# A minibinder against the helix and strand edge of a dehydratase

An exposed strand edge offers backbone hydrogen bonds, while the helix beside it presents a mix of small, aromatic and polar side chains. A binder has to match both surfaces in one pose and pay for the water it displaces. That is the problem at this site on the putative pterin-4-alpha-carbinolamine dehydratase from Dechloromonas aromatica. Nothing here is measured: structures and outcomes alike are computed predictions.

Target sequence: MATSCNLADRQCTPCEGGIAPLENSVAAVMLDTLPGWTLDGQRLDKTYVFRNHYEAMAFVNAIAWVSHRENHHPELIVGYKDVRVRYWTHAIGGLSENDFICAAKLEKLLEI

Starting minibinder, 93 residues: GRRHERARVRVLGEEFVVDARLVARERLERDGRPYVLYTLRSRVRVNDGPVLRFLLRRERPVGAAPDQLESELIKVLFAPLVRAQLRMIDRLI

Backbone model:
């Protein structure tokens, strides 16, 4: 559980090369705040399932919008009703706080 | 042959440029019935920002007509953009 802040309210910052990826223990704490997300190697991973293709595509466009505002984007694989989202930070070859911040923002888009 | 489709739509005060290109067509069976799996390479760009690239995978029964799910667009965030994207997909597959 992230103990010091609400990830969805934070903003991504540029991540310079030469900084080590987050330690596994830190990443695990942040992961606990993200329902349904898992770590798949050095990548943060979730597959969202929607009622229909229209909602899946709307979500993809919302991701594009978040990616634009945060200057940080995921890898996506988009099926008929499902969207697989994977975050990692290429510059450091692993996970950064930005990955978790953006994942939290995606969760915020879908809160009931 | 290979085609690409492109659209430009304004949503939430932002300009979205979207495109898609059919890159693969594979025959498969699902529960004993023939289907085609279409793979499209697609992109979404907001204003002058970075391009979000993704693979879009769609399965259709052999000979199926395009989808006609227009009523759901009224309730979907980004409806004008999604409508444009779905029309692009229908033209490509």

The binder pairs its fourth strand with target V78 and lays its third against target A64 and H68. Its two helices and nearby loops cover the target helix from H53 to A62. Each design modifies the running best, initially this starting sequence, and all mutations are in the binder.

## Around target H53

We begin with R to W at position 58 and L to W at position 86. Binder R58, on strand 4, hydrogen-bonds to target H53 and lies against H53 and Y80. Binder L86, on helix 2, touches target H53 and Y54. Owing to these mutations, the predicted complex probably weakens.

Both tryptophans keep the same neighbours, but the hydrogen bond to target H53 disappears, as does a distant one to H68. The added bulk may shift the binder, though neither mutation is tested alone.

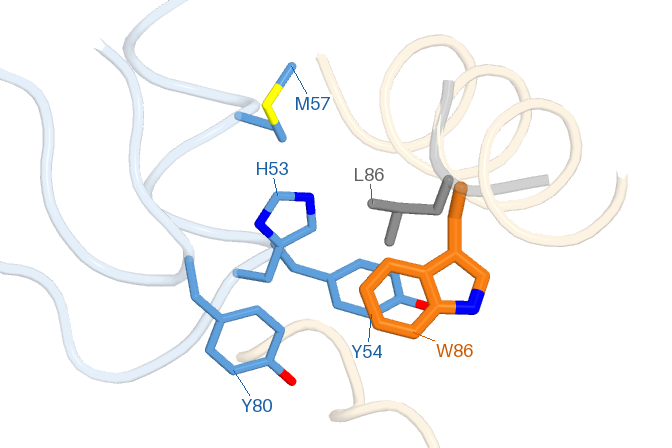
L to W at position 86 beside target H53, Y54, M57 and Y80, with the old side chain gray, the new one orange and the target's residues blue. The close-ups each come from a single predicted structure, whose polar contacts are dashed; some don't hold up in repeat predictions, and the text doesn't count them.

## The binder's strands

The next design combines V to I at position 46 with L to T at position 55. Binder V46, on strand 3, touches target A64 and H68, with a backbone hydrogen bond to the latter. Binder L55 pairs backbones with target V78. Computed against the running best, the outcome is about flat for binding, and neither mutation is kept.

Binder I46 meets target W65 and H68, while T55 bonds to the backbones of target L76 and V78. The extra pairing may offset the lost bond to target H68.

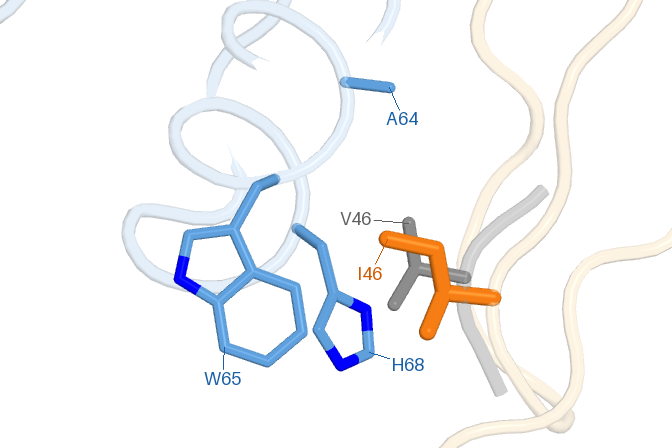
V to I at position 46, with target A64, W65 and H68.

Also on strand 3, the binder is altered by V to I at position 44, where valine rests on target A64. Its predicted grip is thereby loosened.

Isoleucine reaches target N61 as well, but binder E72, L73 and V76 all lose their packing against target Y54. One extra carbon here may be enough to tilt the far end of the interface.

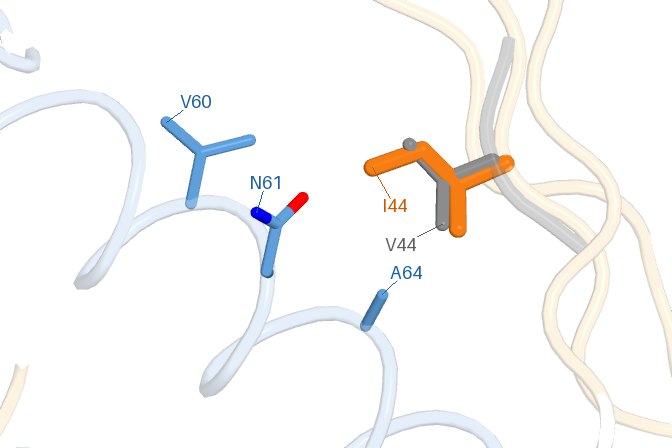
V to I at position 44, with target V60, N61 and A64.

## The loops and helices around target Y54

Consider L to S at position 69, a loop site where leucine lies against target Y54 and makes a backbone hydrogen bond to it. Note that this mutation is expected to weaken the complex.

Serine finds no lasting partner, and binder E72 also comes off target Y54. In this sequence context, the loop seems to settle less well against the tyrosine.

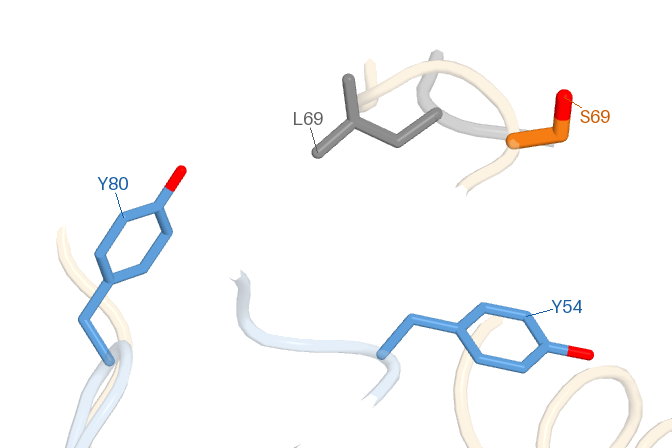
L to S at position 69, with target Y54 and Y80.

In helix 1 come E to F at position 72 and L to V at position 73. Both original residues touch target Y54, and the glutamate hydrogen-bonds to target N52. The pair is worth a look, because it severely impairs predicted binding.

The binder has no reliable placement, so new contacts cannot be read. Losing the glutamate's hydrogen bond is a plausible cause, but the mutations are not separated here.

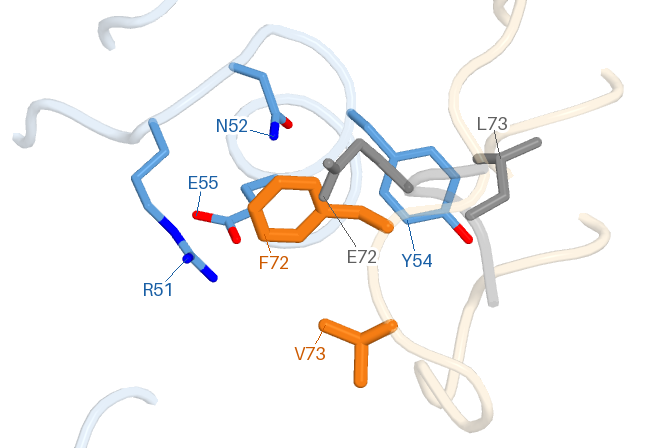
E to F at position 72 and L to V at position 73, with target R51, N52, Y54 and E55.

Q to N at position 68 shortens a loop residue that only grazes target Y54. Owing to this mutation, the modelled complex is probably weaker.

Asparagine makes no persistent contact, and binder R58 loses its hydrogen bond to target H53. The local contacts do little to explain the result.

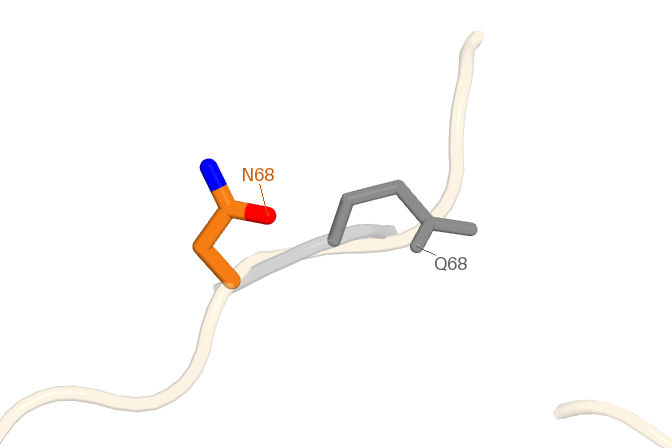
Q to N at position 68, with no target residue near enough to draw.

Next are L to I at position 69 and L to N at position 81. The first leucine contacts target Y54, and the second, on helix 2, leans on target N61. Against the running best, the computed outcome is strongly negative for binding.

No dependable pose emerges. Branching near the backbone might strain the loop, or asparagine might destabilize the helix and remove nonpolar cover.

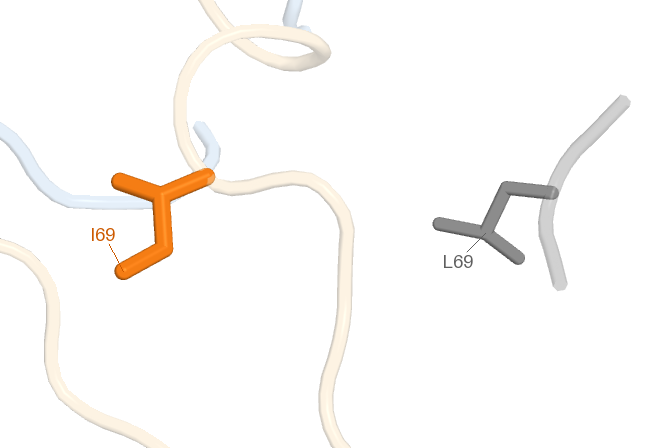
L to I at position 69, with the old binder overlaid on the new pose and no target residue close enough to show.

The binder is now altered by E to D at position 70 and V to D at position 82. Binder E70 makes a backbone hydrogen bond to target Y54, while V82, on helix 2, sits among target Y54, M57 and A58. The predicted grip is greatly loosened.

The placement becomes uncertain. Burying a carboxylate on that largely nonpolar patch should be costly, although position 70 may contribute too.

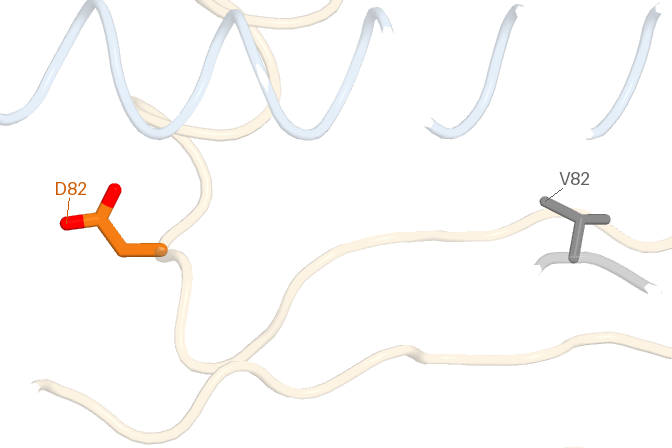
V to D at position 82, with the old binder superposed on the new pose and no target residue within drawing range.

## The strand edge and the surface around target A58

Another design joins L to D at position 52 with V to S at position 82. Binder L52, on strand 4, nestles among target I63, A64, P74 and L76, and V82 covers the patch just described. These mutations are expected to weaken the complex.

The binder adopts a different pose, in which D52 merely brushes target N71 and H73 and the serine has no stable contact. Two hydrophobic anchors have become polar, which likely removes much of the reason to dock as before.

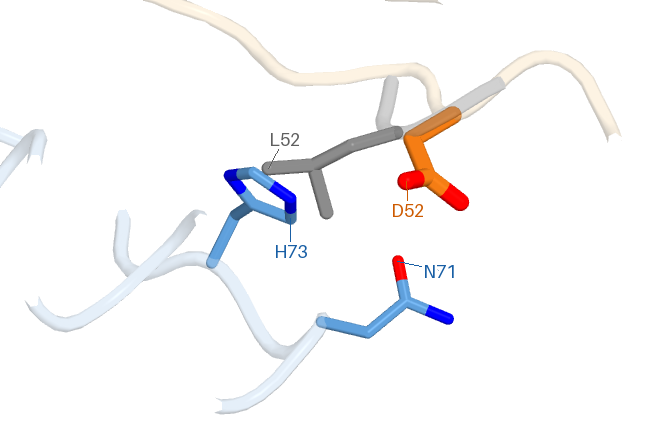
L to D at position 52 near target N71 and H73, with the old binder laid onto the new pose.

L to T at position 55 returns, now with L to P at position 77. Binder L55 pairs with the backbone of target V78, and L77, in the loop between the helices, skims target A58. This combination deserves a look, because it greatly improves predicted binding. It becomes the running best.

Binder T55 again adds a backbone bond to target L76, while proline still only skims A58. Binder V46 gains target W65, and binder P50 and L52 gain target H73. Threonine suits a strand, and proline may stiffen the loop in a useful shape. The threonine brought no net gain alongside I46, so proline may matter, but neither mutation is isolated.

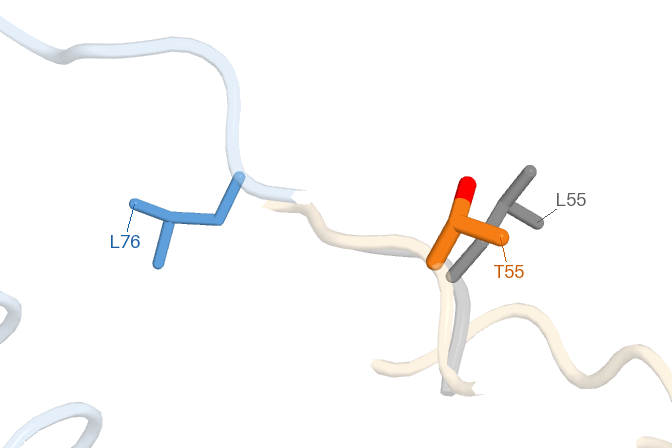
L to T at position 55, with target L76.

On this new background, V to P at position 76 replaces a loop residue touching target Y54, E55 and A58. With this mutation, the predicted complex stays about as stable as before, and the running best keeps valine.

Proline holds no steady contact, but binder L12 and F16 reach target W65, and binder E70 gains a backbone bond to target Y54. These gains may balance the losses.

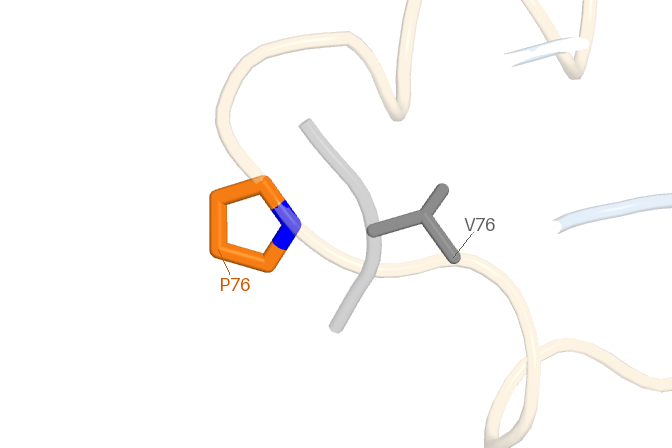
V to P at position 76, with the old binder overlaid on the new pose and no target residue near enough to draw.

Now take F to Q at position 54 with D to Q at position 67. Binder F54, on strand 4, spans target V60, L76 and V78, while the loop residue D67 hardly reaches target Y80. Compared with the running best, the computed outcome is strongly negative.

Binder Q54 keeps target L76 and V78 but loses V60, and position 67 remains peripheral. The likelier culprit is a polar amide replacing the ring that bridges the target's helix and strand, though the double mutation cannot prove it.

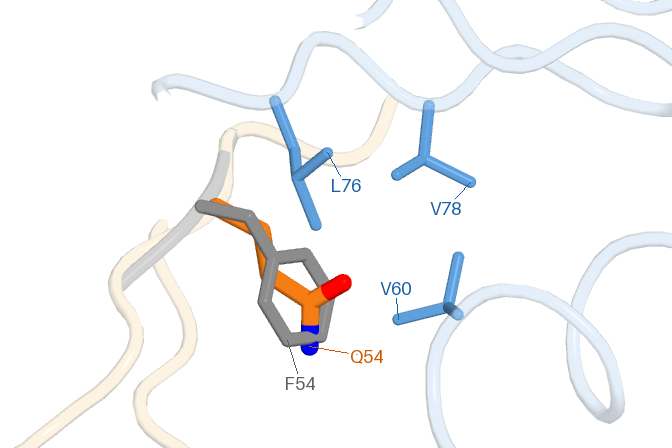
F to Q at position 54, with target V60, L76 and V78.

## Back at target Y54

The binder is again altered by L to S at position 69, where leucine in the current running best only grazes target Y54. Its predicted grip is thereby tightened, and serine is carried forward.

Binder S69 lies against target Y54 and makes a backbone hydrogen bond to it, although binder V82 loses that ring. The same mutation was unfavourable before T55 and P77 arrived. They presumably reposition the loop so that a small residue fits.

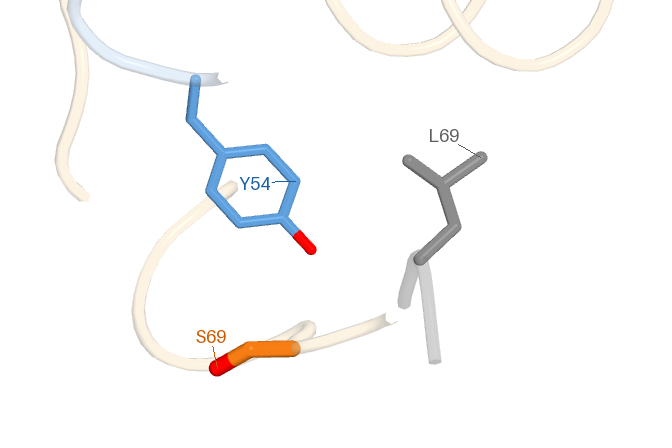
L to S at position 69 beside target Y54, with the old binder laid onto the new pose.

G to E at position 49 comes with L to V at position 73. Binder G49, on strand 4, lightly brushes target H68, and L73 rests on target Y54. Note that the pair is expected to strengthen the complex slightly. Both join the running best.

Glutamate has no regular target partner, and valine keeps the tyrosine. Binder V51 gains target A64 and H68 as binder V46 leaves A64, so modest repacking may explain the gain. Valine being tolerated here also suggests that F72 was the trouble earlier, though the background differs.

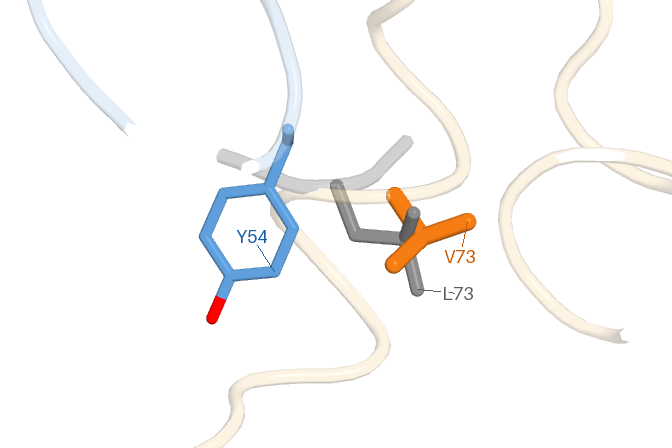
L to V at position 73, with target Y54.

## Strand 3 against target A64 and H68

V to I at position 46 now comes alone, replacing a valine that touches target H68. It merits attention because it sharply impairs predicted binding.

No trustworthy pose remains, so contacts cannot explain the result. Isoleucine was tolerated in an earlier pair; perhaps, with binder V51 now against target H68, there is less room for it.

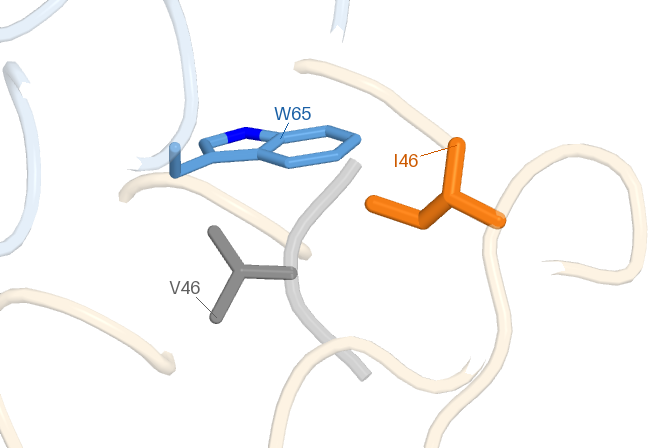
V to I at position 46 near target W65, with the old binder superposed on the new pose.

V to W at position 44 and V to L at position 46 replace the valines on target A64 and H68, respectively. Owing to these mutations, the modelled complex weakens greatly.

Again the binder cannot be placed with confidence. Crowding against the target helix is a reasonable inference, since enlarging either valine alone is also unfavourable in the backgrounds tested.

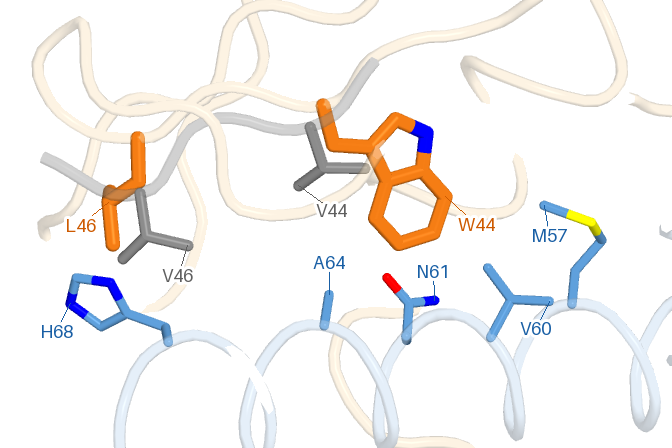
V to W at position 44 and V to L at position 46, with target M57, V60, N61, A64 and H68.

## The whole interface

The overall best design carries E49, T55, S69, V73 and P77. It is predicted to bind far better than the start, with a confidently modelled interface.

Final sequence: GRRHERARVRVLGEEFVVDARLVARERLERDGRPYVLYTLRSRVRVNDEPVLRFTLRRERPVGAAPDQSESEVIKVPFAPLVRAQLRMIDRLI

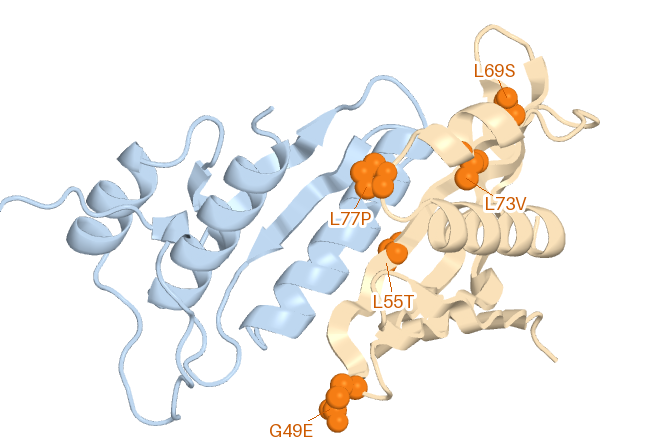
The whole final complex, with the target pale blue, the binder pale orange and side chains that differ from the start as orange spheres.

The predictions favor a binder strand that pairs with target L76 and V78, here through T55 and R57. Alongside it they favor hydrophobic anchors: binder L52 among target I63, A64, P74 and L76, binder F54 across target V60, L76 and V78, and binder V82 on target M57 and A58. Binder F78, L81 and the hydrogen-bonding Q85 surround target N61.

Around target Y54, the favored arrangement uses binder E72, V73 and L86, with serine at position 69 helping once T55 and P77 are present. Compact valines suit binder positions 44 and 46, while position 76 tolerates proline. The predictions argue against extra bulk on strand 3 and, on the evidence of paired mutations, against polar or charged replacements for the hydrophobic anchors.